The target is the flagellar basal-body rod protein FlgG from Bacillales.

Target sequence: MYSSMLSSANTMGHVQNRLDGISHNLANSDRTGYKRRETTFSDMLFQQVNNQPVPQNGAGRLTPEGLRVGTGAAAAQTALRLDQGSLKETNRELDFALTDKDVFFQVESAANGEEEIQYTRDGSFYLSENDEAEDGWTLVNNQGDYVVNAAGERMDVPAGARDFTLLEDGTVEAVLENGENVEVGQIELAEVTKPQLLEAAEGNNFQFPDLAELDLGLADVVEFVPGEENVVVQGALEQSNVDIAQAMTDMIHSQRHYSFNARAISQGDQMMGLVNSVRG

Starting minibinder sequence: HFHHMTPEERKEYRKEIKKKTKEAIKEGFEKDGPPEENAKPAVELLAEVISEAFVKVLSNNLIVLLLIAQNDPQYKELAKETAYEFVDIDEE

Co-folded model of the target and the binder:
């Protein structure tokens, strides 16, 4: 009896994690370069095994799902699915889309007060004033992270630069006010060779865990490649890879699973409520 | 309140609350403004007849469905039908 209630409460916590993932995907489905989260296949098998109704014999105290920890859910994981999203033409010169699912823009985030290298599929870039140059600009994303090359160098843009063009070799060329062309820099991409190690970071970015603790160096997980024309499309942005209709269907199925387990727990609570509702 | 009713009174009360909840959901999809605020009338009605844990799940999902409908109007009808399904699951 108590083990059946513990199994149902553990199942509800597991289904809640799946629902949270589906909800997160739906909430971010319009976010440029967003990559969906998905519960592993082992989690679905665990749900199926534990989807049996609680027996109708009276049960002990109900426990909210947040209080159940660790039993029977060893295979439950949320994984990033890095499938290519559709490209949407924006006709904005500093919008870039990646056509290979294994490559990322490399950015430098300073949100924590320390410079940290992160990776993103969101190629919406902007010009920000370069504090180290009196009249220059630097390329940033919508969070203020600096776009950097393989050496960690920012892409500095001369004052007065306009009309940005991505050349076939990944070089960004601009036109100055005097009509001269100037090379801004080359877009270099991080090709992730071990994508299973990528973790979500803040702001639709990705990061690696502490590679030194895994006996790995950056060269073991990333290879830099130029942002050539066959990999980078100027004037477009990658949409999320969330299938909204499928996610809503999955939400309904997961809600039914949750409802079955919640009904079993609620029946136990109603029995305790009837006992405790002695006339006051 | 709900626990002090006969089974027949509970069934009728739940039916009435579910009807009002679907009306509140429909109105929430028709309003502009924050999804969290637009979901509140439906969530408050459901809290009278279902467990707090189930209300929390439904509230979060309704807020997300409202957000989708606002951001991508082609999915508004699908999101609304999905939200109605949440209310009806309890009868199965």
């Amino acid at each position: 009896m108590y083990s059946s209630m513990l199994s149902s409460a553990n199942t509800m916590g597991h289904v809640q994690n799946r629902l949270d993932g589906i909800s997160h995907n739906l909430a971010n489905s319009d976010r440029t370069g967003y990559k969906r989260r998905e519960t592993t296949f082992s989690d679905m098998l665990f749900q199926q095994v534990n989807n049996q109704p609680v027996p109708q014999n009276g049960a002990g105290r109900l426990t909210p799902e947040g209080l159940r920890v660790g039993t029977g859910a060893a295979a439950a994981q949320t994984a990033l699915r890095l499938d290519q999203g559709s490209l949407k033409e924006t006709n904005r010169e500093l919008d870039f889309a990646l056509t290979d699912k294994d490559v990322f823009f490399q950015v430098e985030s300073a949100a924590n007060g320390e410079e940290e290298i992160q990776y993103t599929r969101d190629g919406s870039f902007y010009l920000s004033e370069n504090d180290e140059a009196e009249d220059g600009w630097t390329l940033v994303n919508n969070q203020g992270d600096y776009v950097v090359n393989a050496a960690g160098e920012r892409m500095d843009v001369p004052a007065g630069a306009r009309d940005f063009t991505l050349l076939e070799d990944g070089t960004v060329e601009a036109v100055l006010e005097n009509g001269e062309n100037v090379e801004v820099g080359q877009i270099e991409l991080a090709e992730v060779t071990k994508p299973q190690l990528l973790e979500a970071a803040e702001g639709n970015n990705f990061q690696f865990p502490d590679l030194a603790e895994l006996d790995l160096g950056l060269a073991d997980v990333v290879e830099f490649v130029p942002g050539e024309e066959n990999v980078v499309v100027q004037g477009a942005l990658e949409q999320s890879n969330v299938d909204i209709a499928q996610a809503m269907t999955d939400m309904i199925h997961s809600q039914r699973h949750y409802s079955f387990n919640a009904r079993a727990i609620s029946q136990g609570d109603q029995m305790m409520g009837l006992v405790n509702s002695v006339r006051g | 309140h709900f626990h002090h009713m006969t089974p027949e009174e509970r069934k009728e009360y739940r039916k009435e609350i579910k009807k009002k909840t679907k009306e509140a959901i429909k109105e929430g999809f028709e309003k502009d403004g924050p999804p969290e605020e637009n979901a509140k009338p439906a969530v408050e009605l459901l809290a009278e007849v279902i467990s707090e844990a189930f209300v929390k799940v439904l509230s979060n999902n309704l807020i997300v469905l409202l957000l989708i409908a606002q951001n991508d109007p082609q999915y508004k009808e699908l999101a609304k039908e999905t939200a109605y399904e949440f209310v009806d699951i309890d009868e199965e």

All structures and outcomes described here are predicted by a model, and none has been measured in an experiment.

## Candidate 1: Y75Q

The binder's Y75, in helix 4, rests against I244 of the target. The mutation Y75Q is computed to be unfavorable, so the starting design remains the parent sequence, the best so far and the basis for the next candidate. The model cannot place this variant reliably; glutamine probably lacks the broad ring surface that covers I244.

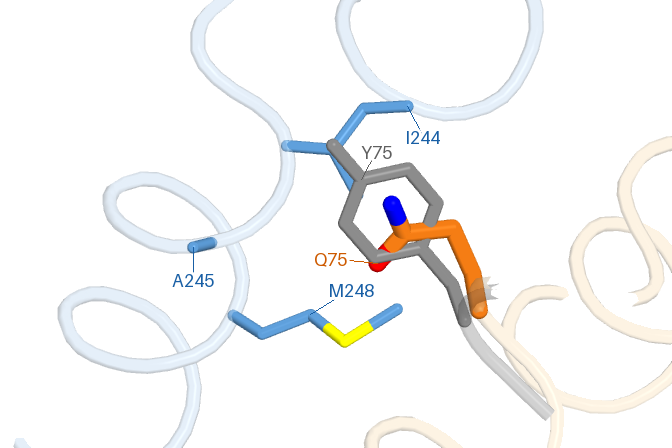
Y75Q beside target I244, A245 and M248, with the old side chain gray, the new one orange and target residues blue. Dashes in these pictures mark polar contacts in a single prediction; the text goes by what most predictions agree on, which may be fewer bonds.

## Candidate 2: T82W

T82W enlarges a helix 4 residue that touches target I252. This candidate is expected to be a weaker binder and is dropped. No dependable complex emerges, perhaps because tryptophan is too bulky for the space threonine occupies.

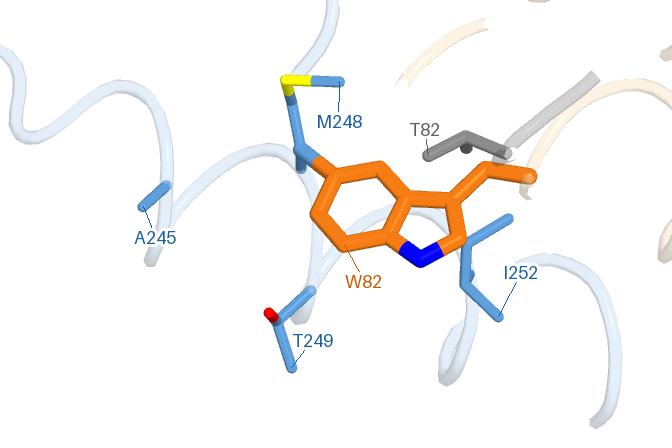
T82W with target A245, M248, T249 and I252.

## Candidate 3: A79L and F86S

Both mutations lie in helix 4, where A79 meets target M248 and F86 meets target M251 and Q255. By the model, the pair is far less likely to bind, and neither is kept. The binding geometry becomes uncertain. Crowding by leucine or lost packing with serine could be responsible; this candidate cannot separate them.

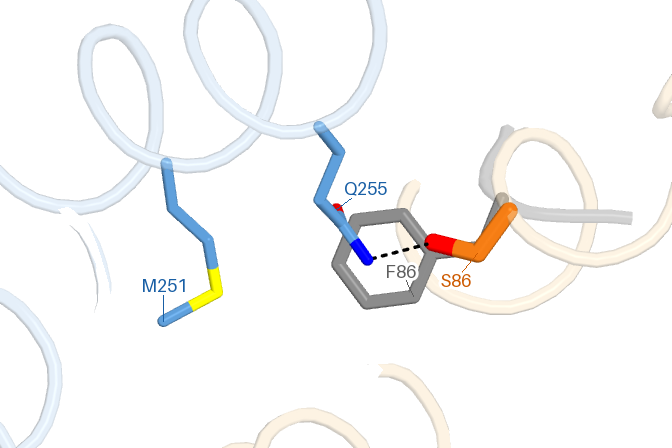
F86S near target M251 and Q255.

## Candidate 4: A53F

A53F puts an aromatic ring on helix 3, where alanine only grazes target Y258. The mutation is computed to be unfavorable, leaving the parent sequence unchanged. With no trustworthy arrangement to inspect, a lack of room for the ring is only a guess.

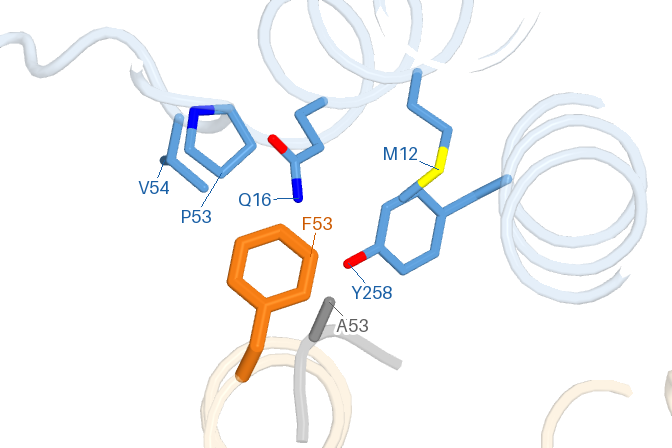
A53F among target M12, Q16, P53, V54 and Y258.

## Candidate 5: F54E

In helix 3, F54 lies against target Y258 and S259, and F54E swaps its ring for a carboxylate. The result is expected to be a stronger binder and becomes the parent sequence. E54 hydrogen-bonds to target S259 and contacts A262, while the binder's F86 gains contact with target I252. A hydrogen-bond acceptor plausibly suits the serine hydroxyl better than a nonpolar ring does.

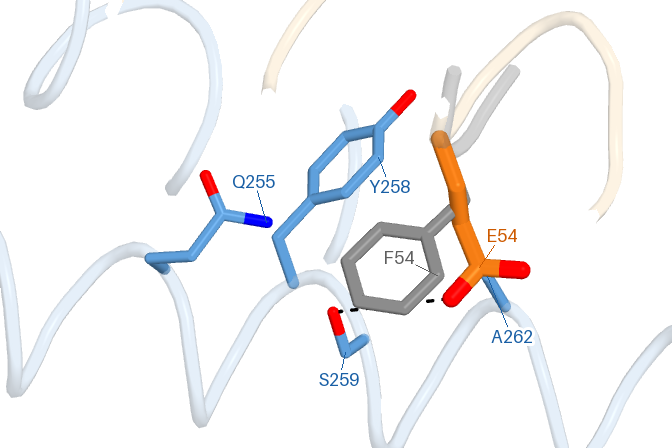
F54E alongside target Q255, Y258, S259 and A262.

## Candidate 6: L78I and E85R

These mutations alter helix 4. L78 touches target A245 and M248, while E85 touches target I252 and forms a salt bridge with R256. Together they are computed to be unfavorable and are discarded. I78 retains only M248, and R85, still against I252, sits near the positive R256. Reduced packing and charge repulsion may both contribute.

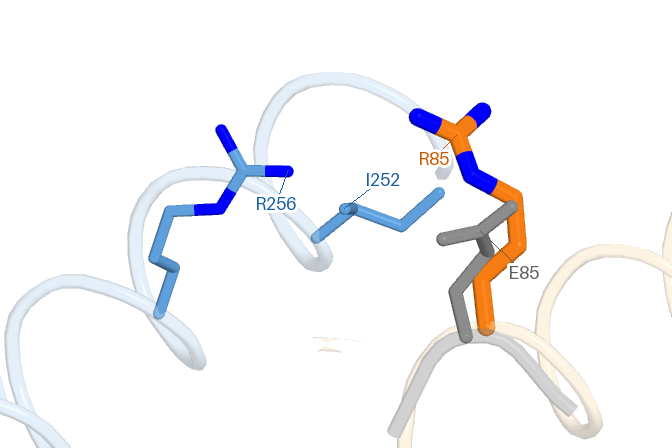
E85R next to target I252 and R256.

## Candidate 7: A79L

A79L now appears alone, at an alanine that just brushes target M248. This candidate is expected to be a much weaker binder, so alanine stays. The model finds no convincing complex, suggesting that leucine fits poorly where helix 4 approaches the target. A79L could therefore account for candidate 3, leaving the effect of F86S unknown.

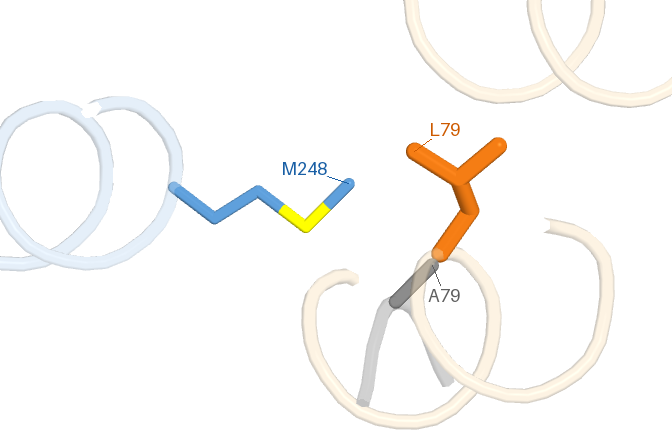
A79L opposite target M248.

## Candidate 8: F86L

F86L trims a helix 4 side chain that contacts target M251, I252 and Q255. The model makes this candidate far more likely to bind, and it takes over as the parent sequence. L86 keeps those contacts and adds a backbone hydrogen bond with Q255. Leucine may let the helices settle together more comfortably while preserving hydrophobic packing.

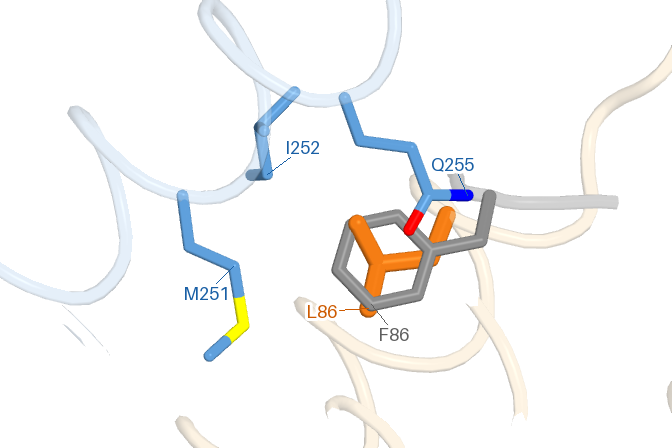
F86L with target M251, I252 and Q255.

## Candidate 9: L67K

L67K introduces a charge in helix 3, where leucine leans on target A27. The mutation is computed to be roughly neutral and is not carried forward. K67 has no lasting contact with the target, which suggests that the A27 contact contributes little.

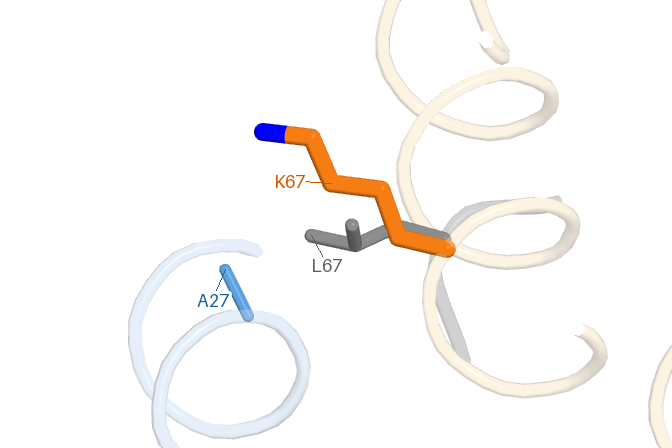
L67K near target A27.

## Candidate 10: L58F and D72Q

L58, in helix 3, lightly touches target Q255, and D72, in the following loop, scarcely reaches target I244. Mutating both is computed to be favorable, and both changes enter the parent sequence.

F58 still only grazes Q255, whereas Q72 hydrogen-bonds to target S29 and contacts D30. The binder's V57 gains target L19 and Q255, and its V64 gains target M251. Meanwhile, binder N61 loses its hydrogen bond to target S23, and binder E85 its salt bridge to target R256. The new loop contacts are a plausible explanation, but neither mutation is tested alone.

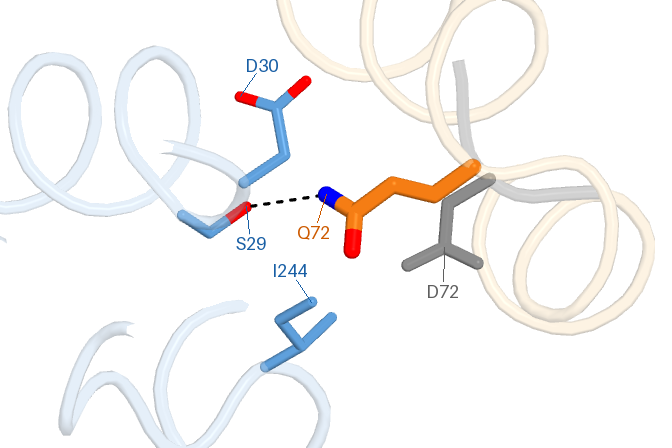
D72Q beside target S29, D30 and I244.

## Candidate 11: V64F and T82F

Phenylalanine replaces both V64, which meets target S23, L26 and M251 from helix 3, and T82, which meets target M248 and I252 from helix 4. A much weaker binder is expected, and the parent sequence stands. The variant has no reliable placement. Crowding seems likely, as with T82W, though either ring could be responsible.

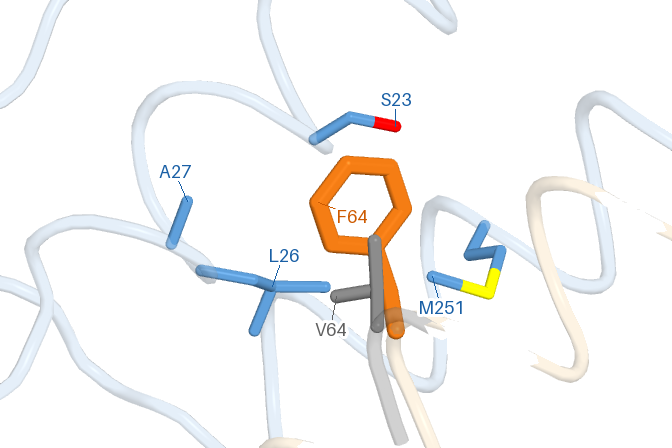
V64F among target S23, L26, A27 and M251.

## Candidate 12: L65I

L65I moves the branch point of a helix 3 side chain lying against target M248 and M251. By the model, binding is about as likely as before, and leucine is retained. I65 keeps only M251, and the binder's V57 and V64 lose target L19 and S23, respectively. Target R263 gains contact with binder D90 but also lies near the like-charged binder R14. These shifts may be minor or may offset one another.

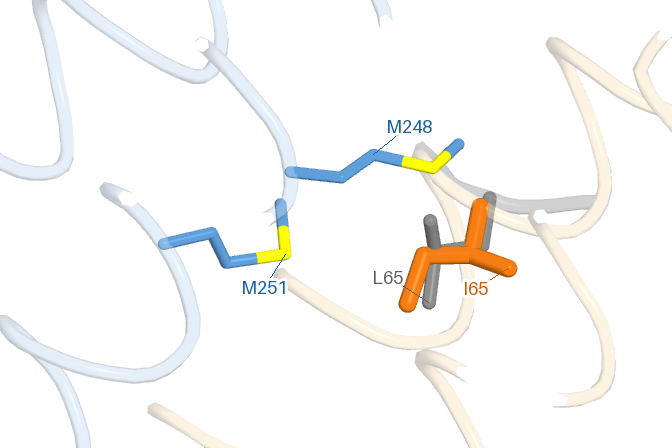
L65I with target M248 and M251.

## Candidate 13: I50K and V64T

I50K changes a loop residue with no persistent target contact, while V64T adds a hydroxyl facing target S23, L26 and M251. Expected binding strength is about the same, so neither is adopted. K50 stays unengaged and T64 keeps valine's contacts, although binder I89 loses target I252. Threonine's resemblance to valine in shape probably preserves the fit.

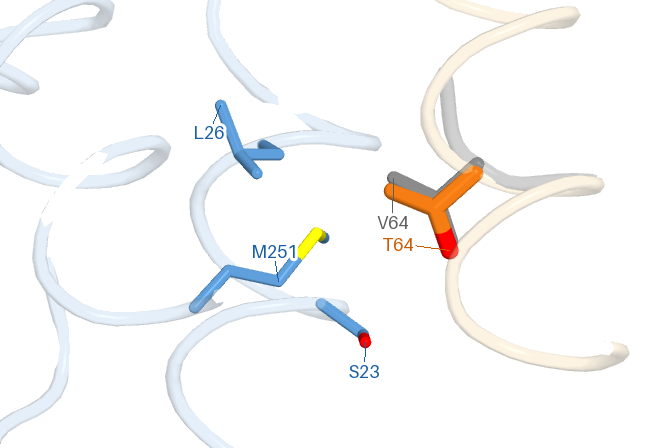
V64T near target S23, L26 and M251.

## Candidate 14: P34D

P34D replaces a binder loop proline that does not steadily engage the target. The computed effect is negligible, and the parent sequence is unchanged. D34 finds no regular partner either, presumably because it lies away from the interface.

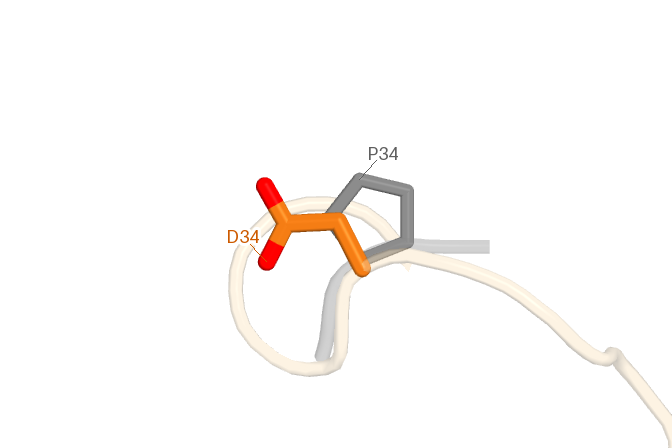
P34D, with no target residue close enough to draw.

## Candidate 15: A79Y

A79Y places a large ring in helix 4, where alanine makes only glancing contact with target M248. The model rates this candidate less likely to bind, and it is set aside. Y79 reaches target I244 and M248, but the binder's V57, L67 and I68 lose target L19, A27 and M248, respectively. Extra local packing apparently comes at the expense of helix 3. Leucine is predicted to cost more, on an earlier parent sequence, so shape may matter as well as size.

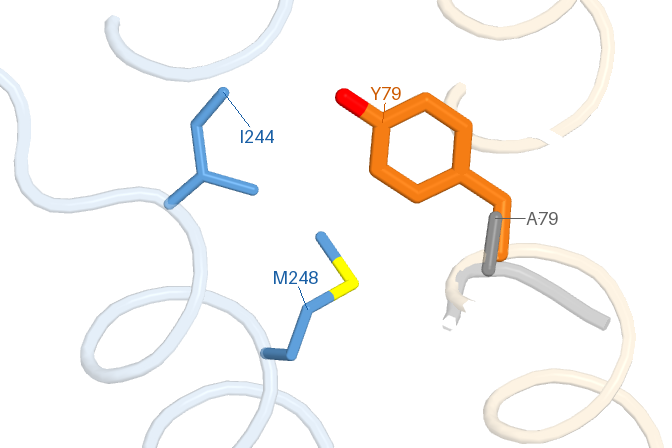
A79Y beside target I244 and M248.

## The final design

The best design overall is candidate 10, which carries F54E, L58F, D72Q and F86L. It is expected to be a much stronger binder than the starting design, and its interface is predicted with confidence.

Final sequence: HFHHMTPEERKEYRKEIKKKTKEAIKEGFEKDGPPEENAKPAVELLAEVISEAEVKVFSNNLIVLLLIAQNQPQYKELAKETAYELVDIDEE

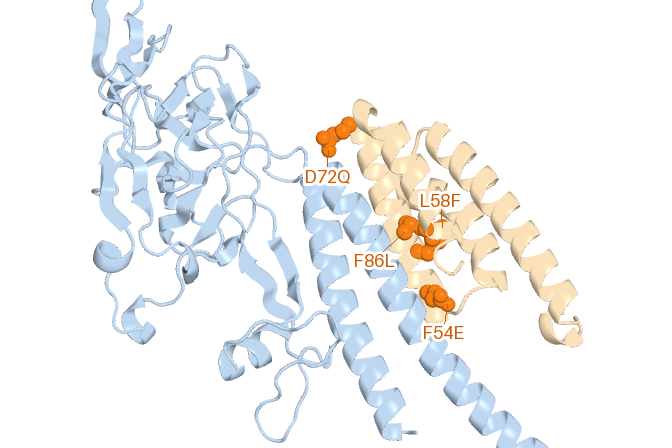
The final complex, with the target pale blue, the binder pale orange and side chains that differ from the start as orange spheres.

## What FlgG wants from a binder

The predictions favor two helices presenting mostly medium-sized nonpolar side chains. The binder's V57, V64, L65 and I68 in helix 3, with Y75, L78, T82 and L86 in helix 4, cover a target surface that includes L19, L26, I244, M248, M251 and I252. Leucine is strongly preferred to phenylalanine at binder position 86, and tyrosine is preferred to glutamine at 75. Polar partners are favored toward the ends: glutamate at 54 for target S259, and possibly glutamine at 72 for target S29, tested only alongside F58.

Binder positions 34, 50 and 67 appear tolerant, as do 64 and 65 for similarly sized replacements. The predictions argue for keeping alanine at 53 and 79, and for avoiding large rings at 82 and possibly 64. A positive charge at 85, beside target R256, is also suspect, although its effect is not isolated.